# Designing an antibody Fv against a DUF3006 domain-containing protein

The target, a DUF3006 domain-containing protein from Bacillota: MGDLINYLYHDVIIIDTDNNEWHGHVALFDPSEDNDNGEDSIAIRTPQKKGVLIEFSESEIKSIKKD

The starting Fv, numbered sequentially along each chain: VH: QVQLVQSGAEVKKPGASVKVSCKASGYYSTNVYINWVRQATGQGLEWMGGMEFGYGEPGYAQKFQGRVTMTTNTAISTAYMELSSLRSEDTAVYYCVRQRNRPSSGSYGSFLYPWGQGTLVTVSS VL: QSVLTQPPSASGTPGQRVTISCSGSSSNSGGDDVSWYQQLPGTAPKLLIYSSNKRASGVPDRFSGSKSGTSASLAIGGLQSEDEADYYCAAGASSTSADVVFGGGTRLTVL

A model of the two together, with the target as the first chain:
Amino acid sequence: MGDLINYLYHDVIIIDTDNNEWHGHVALFDPSEDNDNGEDSIAIRTPQKKGVLIEFSESEIKSIKKD
Amino acid sequence: QVQLVQSGAEVKKPGASVKVSCKASGYYSTNVYINWVRQATGQGLEWMGGMEFGYGEPGYAQKFQGRVTMTTNTAISTAYMELSSLRSEDTAVYYCVRQRNRPSSGSYGSFLYPWGQGTLVTVSS
Amino acid sequence: QSVLTQPPSASGTPGQRVTISCSGSSSNSGGDDVSWYQQLPGTAPKLLIYSSNKRASGVPDRFSGSKSGTSASLAIGGLQSEDEADYYCAAGASSTSADVVFGGGTRLTVL
Repeated sequence: MGDLINYLYHDVIIIDTDNNEWHGHVALFDPSEDNDNGEDSIAIRTPQKKGVLIEFSESEIKSIKKD
Repeated sequence: QVQLVQSGAEVKKPGASVKVSCKASGYYSTNVYINWVRQATGQGLEWMGGMEFGYGEPGYAQKFQGRVTMTTNTAISTAYMELSSLRSEDTAVYYCVRQRNRPSSGSYGSFLYPWGQGTLVTVSS
Repeated sequence: QSVLTQPPSASGTPGQRVTISCSGSSSNSGGDDVSWYQQLPGTAPKLLIYSSNKRASGVPDRFSGSKSGTSASLAIGGLQSEDEADYYCAAGASSTSADVVFGGGTRLTVL
């Protein structure tokens, strides 16, 4: 998986732990100390849900790759 | 430490406008999604609208459409909410808060964290 | 036009378990999760539960959340006097927008 900060400002394909596929642009990174669950997280801007950013913590990501 | 810090209390007359500021600090990037929520004394929480810092257009609650303007200044990490044509019923504490959204089981959930400290706006003649 | 309905009040005695309901929590995108907030007098709301059942950092495990169909619940076990507060649920209002809707709030009294 690598460190999530490396995806900031890149387009990505994420497979979540329910095997849903997400396509988007990583607009945010939050380090573990700023998150309630103690994990690093990223947030994507995606056409799959317009008008919000969708967040993924380390434990919510099955796989991630740059698109 | 991430924080949202709001401008101080305001007293306004009916018909005036108010502009509340919300400075974000401690974030790695500037694209946080900020909501504005108000609460009149003894009343519930009311969502007013939101926007992503420095990206796209704000979304407004229908009740406030035409009276509210939400903007950002990314150079100073500050979001603004301006409410015009003020009335006495606009007297409330106004909060800025980050909206967060997480996927779950083919769905997603919205939640609001962290909250600014609130800005009391009093509209009196 | 989404509406989240909470009872206006709830009460319990110290040590008991109290639940607060939030009805209508999932109508727009097939099962939106809810979040729960505690508000002490004169303070900003504090996040308790997100994603319907996950506790925010620093929230005691006697607070729990659940969801069934269009209804969600906040449970407070081992009730303590400091739990006396207003409680709000919230959820996304629409699948096509960022709108959020709040429940009307529940005032919890610890007798």

All structures and binding outcomes here were predicted from modeled complexes rather than measured.

## Design 1: H:N101F and L:G92Q

Think of this pair as neutral for predicted binding, so the starting design remained the incumbent. (H: and L: mark the binder's heavy and light chains; unprefixed residues are the target's.)

In CDR-H3, H:Asn101 had packed against Val52 and Ile54 and hydrogen-bonded to the Leu53 backbone. Phenylalanine kept only the Val52 packing and a backbone-to-backbone hydrogen bond with Glu55, which needs no particular side chain. Light position 92 made no lasting contact either way.

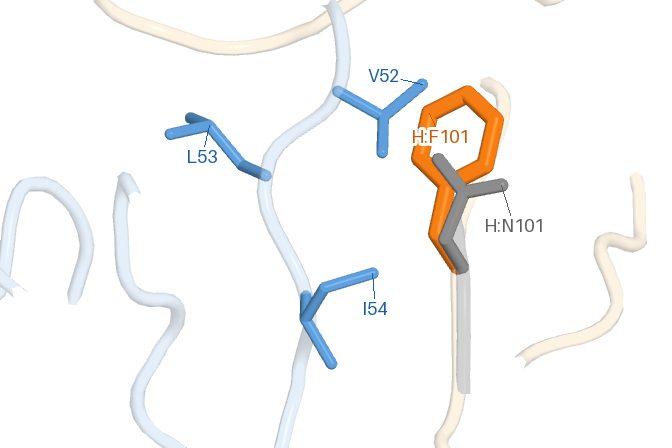
H:N101F beside Val52, Leu53 and Ile54, with the old side chain gray, the new one orange and target residues blue. Only one of the repeated predictions is pictured each time, with dashes for its possible hydrogen bonds; the discussion ignores those that don't recur across predictions.

## Design 2: H:Y33F and H:N101F

Under these swaps, predicted binding was better, and this design became the incumbent.

Removing the hydroxyl of H:Tyr33 in CDR-H1 cost a hydrogen bond to the Gly51 backbone, and the ring now only grazed the target. H:Phe101, however, packed against both Val52 and Leu53. An aromatic ring plausibly suited these hydrophobic residues, but since H:N101F had brought no gain in Design 1, the benefit may have depended on the combination.

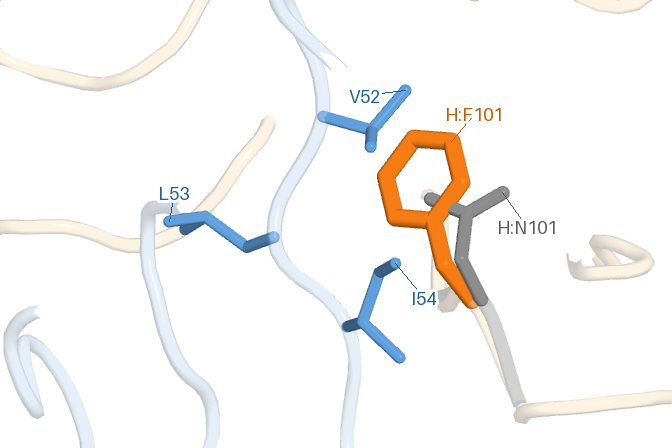
H:N101F with Val52, Leu53 and Ile54.

## Design 3: H:P103A and L:S95I

This design was a large predicted regression from the incumbent and was dropped.

H:Pro103 in CDR-H3 had rested against Ile54, Phe56 and Glu60, which the smaller alanine scarcely reached. The salt bridge from H:Arg98 to Glu55 also disappeared, although H:Arg102 gained bridges to Asp36 and Glu55. Light position 95 had no stable contact before or after. Lost packing may have contributed, but the blame could not be assigned to either swap.

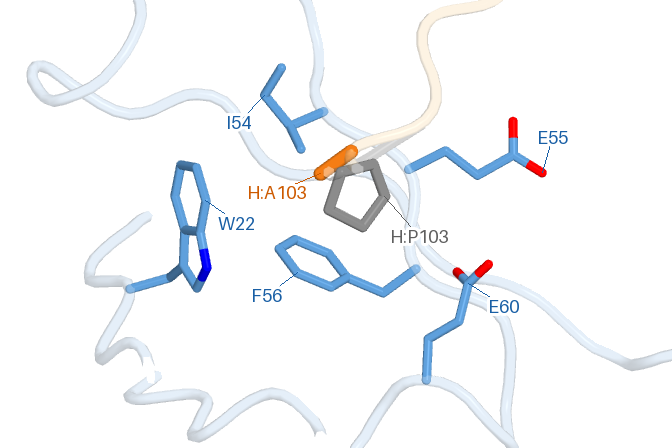
H:P103A with Trp22, Ile54, Glu55, Phe56 and Glu60.

## Design 4: H:Y55F and H:R98K

Incorporating these swaps sharply reduced predicted affinity, and the incumbent stayed.

H:Arg98 had bridged both Asp30 and Glu55, whereas lysine, with its more compact charged group, reached only Asp30. In CDR-H2, phenylalanine lost the packing that H:Tyr55 had made on Arg45. Two chemically conservative swaps thus each removed a contact.

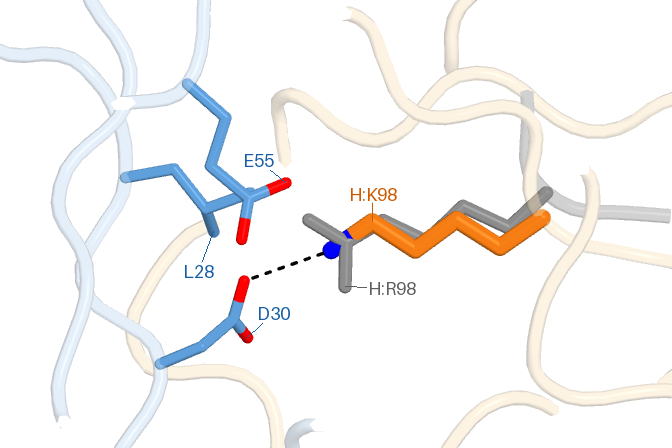
H:R98K with Leu28, Asp30 and Glu55.

## Design 5: H:Y27R, H:R100A and H:S105T

Think of this trio as a downgrade to predicted binding, and one that was not kept.

H:Arg100 in CDR-H3 had formed salt bridges with Asp30 and Glu55 and a hydrogen bond with Asn35, all of which alanine lost. The other positions, previously marginal, gained contacts: H:Arg27 bridged Asp30 and Asp34, and H:Thr105 hydrogen-bonded to Asp18. The binder also shifted on the target. The new contacts apparently did not make up for what was lost.

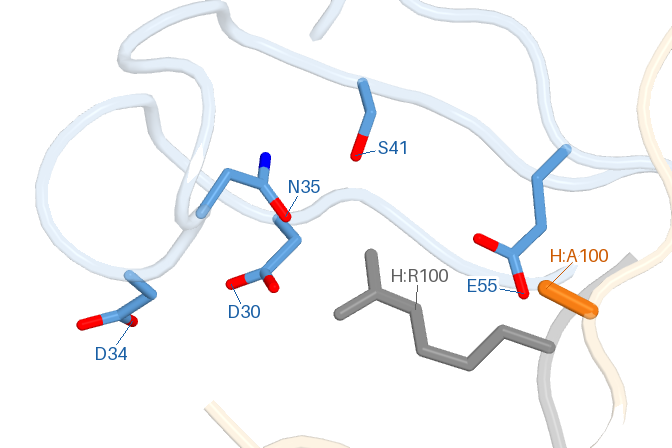
H:R100A with Asp30, Asp34, Asn35, Ser41 and Glu55.

## Design 6: H:Y28V and H:R100Y

Under this pair, modeled binding was far worse, so the incumbent stood.

H:Tyr100 preserved the hydrogen bond to Asn35 and the packing on Glu55, but an uncharged ring could not form arginine's salt bridges. In CDR-H1, valine at position 28 still packed on Phe29 while trading Ile5 for Pro31. Removing a positive charge from between acidic residues seemed the likelier cause.

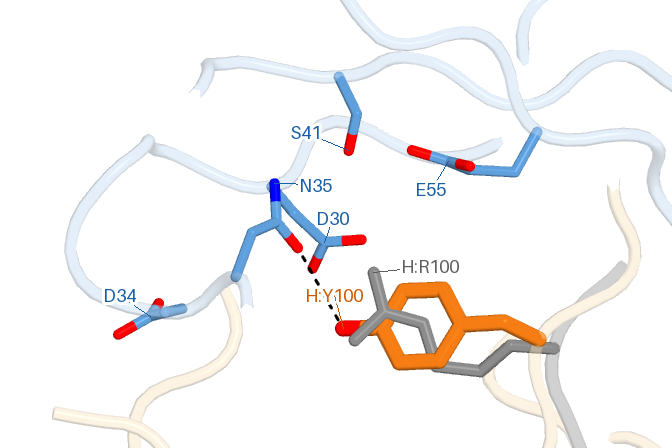
H:R100Y with Asp30, Asp34, Asn35, Ser41 and Glu55.

## Design 7: H:N31K, H:E52P and H:Y55M

Against the incumbent, this design was a steep predicted regression and was discarded.

H:Asn31 had packed on Ala27 and Leu28, while lysine only brushed the target. In CDR-H2, proline removed the salt bridge from H:Glu52 to Arg45, and methionine hardly reached the arginine that H:Tyr55 had packed against. Losing an acid and adding a base probably made this region a poor match for Arg45.

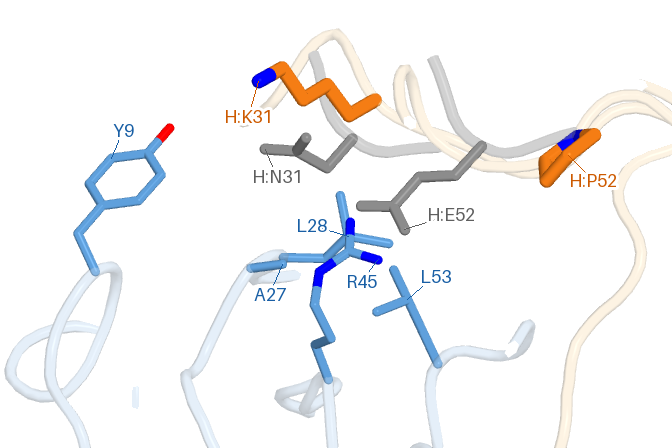
H:N31K and H:E52P with Tyr9, Ala27, Leu28, Arg45 and Leu53.

## Design 8: H:Y28S, H:N31D and H:P103A

Incorporating these swaps raised predicted affinity, and all three passed into the new incumbent.

H:Asp31 kept the packing on Ala27 and added a salt bridge to Arg45, a plausible source of the gain. H:Ser28 gave up tyrosine's packing on Ile5 and Phe29. H:Ala103 packed on Phe56 and made a backbone-to-backbone hydrogen bond with Glu55, possible because alanine has the amide hydrogen that proline lacks. Its different fate in Design 3 suggested that context mattered. The design improved even though H:Tyr55 left Arg45 and H:Arg98 left Glu55.

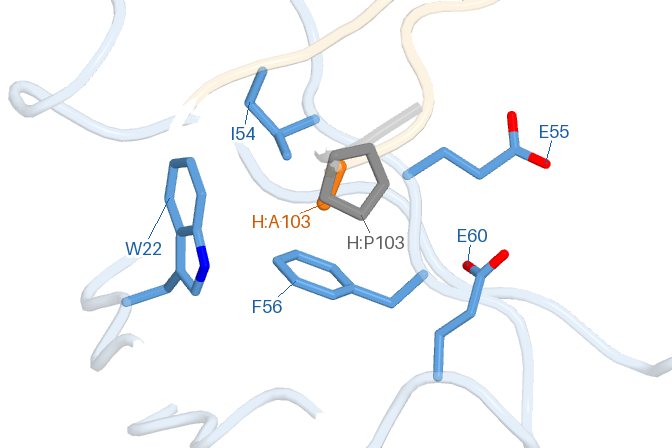
H:P103A with Trp22, Ile54, Glu55, Phe56 and Glu60.

## Design 9: H:S28E, H:R100Y and H:S107L

Think of these swaps as a severe downgrade to predicted binding, which left the incumbent in place.

No reliable binding arrangement emerged, so new contacts could not be read. H:Ser28 and H:Ser107 had contributed little direct contact, whereas H:Arg100 had engaged Asp30, Asn35 and Glu55. Losing that arginine while adding a glutamate may have been unfavorable against this acidic surface.

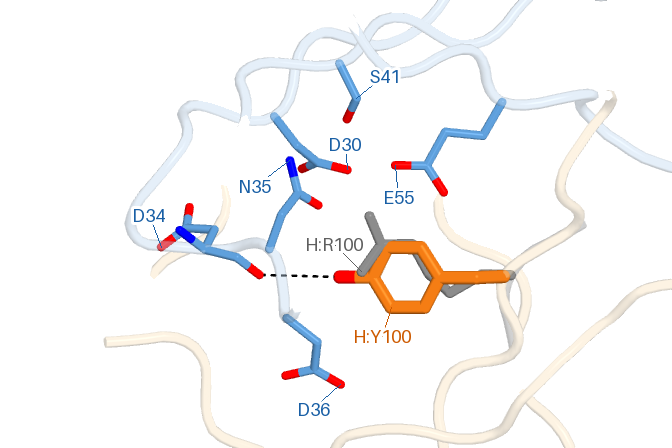
H:R100Y with Asp30, Asp34, Asn35, Asp36, Ser41 and Glu55.

## Design 10: L:A56P, L:A98T and L:V100M

Under these swaps, computed binding was better, and the design took over as incumbent.

In CDR-L2, proline packed against Asp36, which alanine had only grazed, and neighboring L:Ser57 gained a hydrogen bond to the Asn37 backbone. Proline's rigidity may have steadied this loop against the target. In CDR-L3, position 98 stayed marginal and position 100 made no lasting contact, though indirect effects could not be excluded.

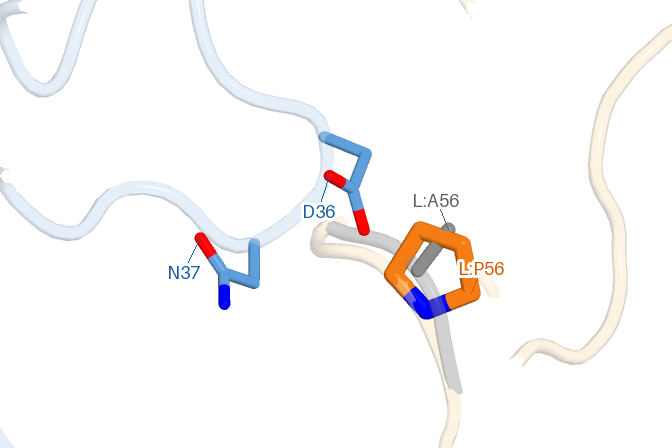
L:A56P with Asp36 and Asn37.

## Design 11: H:R100Y and H:Y113R

This pair was predicted to fall far behind the incumbent and was set aside.

H:Arg113 in CDR-H3 retained tyrosine's packing on Asn35 and Asp36, and added a salt bridge to Asp36 and hydrogen bonds to Asn35 and the Asp34 backbone. H:Tyr100 merely packed on Glu55, losing arginine's salt bridges and its bond to Asn35. As in Design 5, an arginine elsewhere did not appear to substitute for H:Arg100.

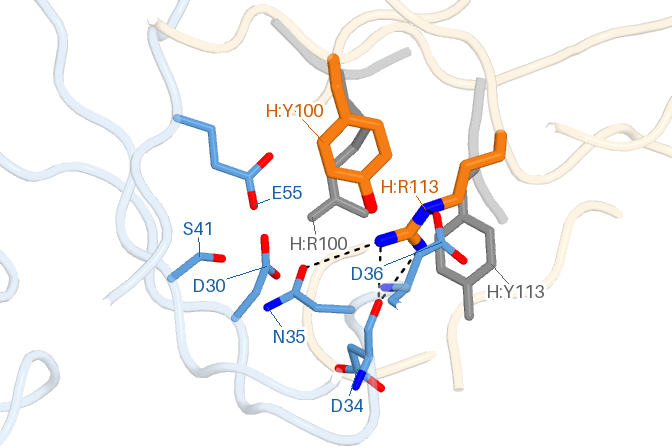
H:R100Y and H:Y113R with Asp30, Asp34, Asn35, Asp36, Ser41 and Glu55.

## Design 12: H:E52L, H:R100H and H:F111Y

Incorporating this trio greatly reduced expected affinity, so none of it was retained.

H:His100 hydrogen-bonded to Glu55 but formed no salt bridge, consistent with a shorter, mostly neutral side chain. H:Leu52 lost glutamate's bridge to Arg45. H:Tyr111 replaced phenylalanine's packing on Asp36 with a hydrogen bond, probably too little to offset the missing charge pairs.

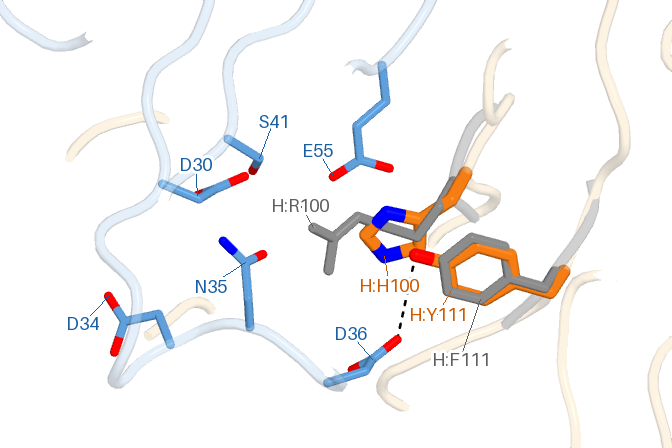
H:R100H and H:F111Y with Asp30, Asp34, Asn35, Asp36, Ser41 and Glu55.

## Design 13: H:Y27N, H:S105K and L:P56Y

Think of this set as a major downgrade to modeled binding, with the incumbent unchanged.

L:Tyr56 packed on Asp36 as proline had and added a hydrogen bond. Heavy positions 27 and 105 remained at the fringe, near Asp30 and Asp18 respectively. H:Ser28 lost hydrogen bonds it had by then formed with Tyr9 and Phe29, but the contacts did not clearly explain so large a drop.

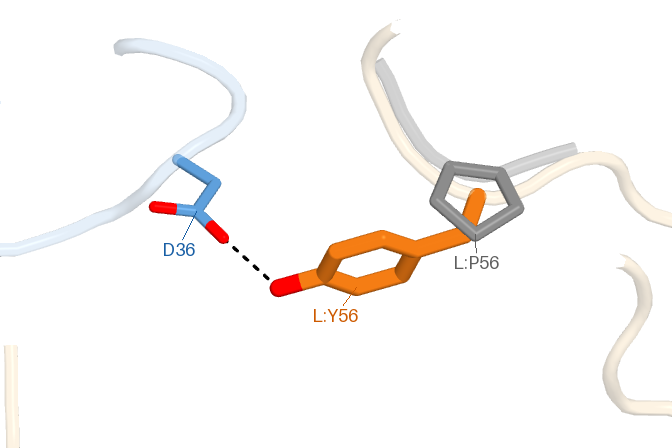
L:P56Y with Asp36, the old binder superimposed on the new pose.

## Design 14: H:S29V, H:F101G and H:R102D

Under these swaps, predicted binding was much worse, and the incumbent held.

The complex could not be modeled with confidence. H:Ser29 had hydrogen-bonded to the Ala27 backbone, H:Phe101 had covered Val52 and Leu53, and H:Arg102 had bridged Asp36 and Glu55. Glycine removed the hydrophobic ring, and aspartate likely turned attraction into repulsion.

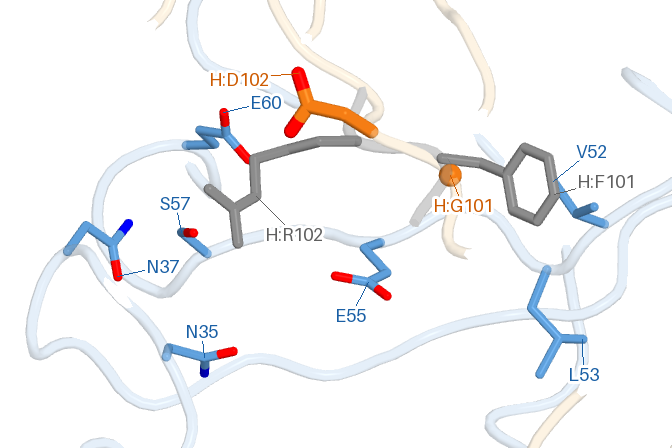
H:F101G and H:R102D with Asn35, Asn37, Val52, Leu53, Glu55, Ser57 and Glu60.

## Design 15: H:S28Y, H:F101L and H:R102G

This design was a large computed regression from the incumbent and was not adopted.

H:Leu101 kept the backbone bond to Glu55 but packed on Lys49 and Ile54 instead of Val52 and Leu53. H:Gly102 exchanged arginine's salt bridges for a backbone hydrogen bond to Lys49. H:Tyr28 traded serine's hydrogen bonds for packing on Ile5, Phe29 and Pro31. With no acid introduced this time, the result suggested that losing the phenylalanine and arginine was itself costly.

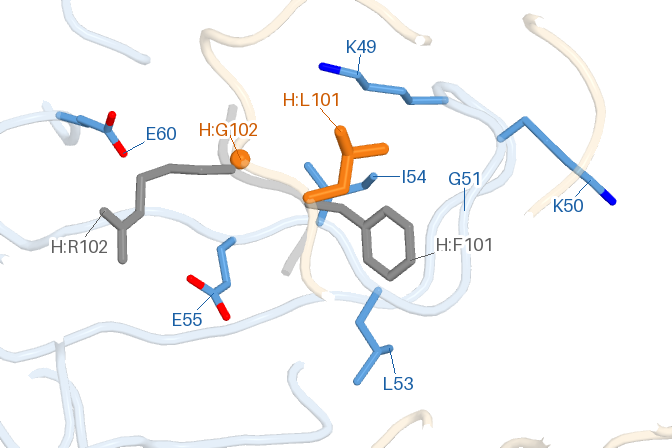
H:F101L and H:R102G with Lys49, Lys50, Gly51, Leu53, Ile54, Glu55 and Glu60.

## The best design overall

Design 10 was the best, with a confidently modeled interface and far better predicted binding than the start. It carried H:Y28S, H:N31D, H:Y33F, H:N101F, H:P103A, L:A56P, L:A98T and L:V100M.

Its sequence: VH: QVQLVQSGAEVKKPGASVKVSCKASGYSSTDVFINWVRQATGQGLEWMGGMEFGYGEPGYAQKFQGRVTMTTNTAISTAYMELSSLRSEDTAVYYCVRQRFRASSGSYGSFLYPWGQGTLVTVSS VL: QSVLTQPPSASGTPGQRVTISCSGSSSNSGGDDVSWYQQLPGTAPKLLIYSSNKRPSGVPDRFSGSKSGTSASLAIGGLQSEDEADYYCAAGASSTSTDMVFGGGTRLTVL

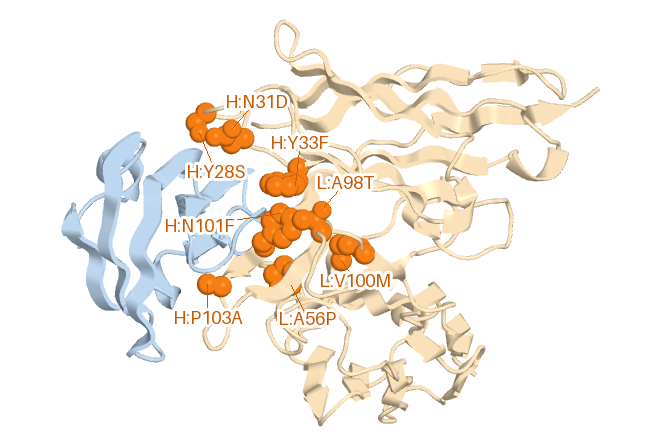
The final complex, with the target pale blue, the binder pale orange and side chains that differ from the start as orange spheres.

## What the target wanted from a binder

Because swaps always came in groups, these preferences are inferences. The predictions favored arginines in CDR-H3 facing the target's acids: H:Arg98 at Asp30, H:Arg100 at Asp30 and Glu55, and H:Arg102 at Asp36 and Glu55. Around Arg45 they favored the opposite charge, supplied by H:Asp31 and H:Glu52.

They also favored H:Phe33 and H:Phe101 over Val52 and Leu53, with the backbone of H:Phe101 and H:Ala103 bonded to Glu55. At the edges, the best design used a small, polar H:Ser28 near Tyr9 and Phe29, and packed L:Pro56, H:Phe111 and H:Tyr113 against Asp36.

The predictions argued against replacing those arginines, removing the acid at H:Glu52, or shrinking H:Phe101 together with H:Arg102. Every design that gave up H:Arg100 fared worse, even when it gained salt bridges or hydrogen bonds elsewhere.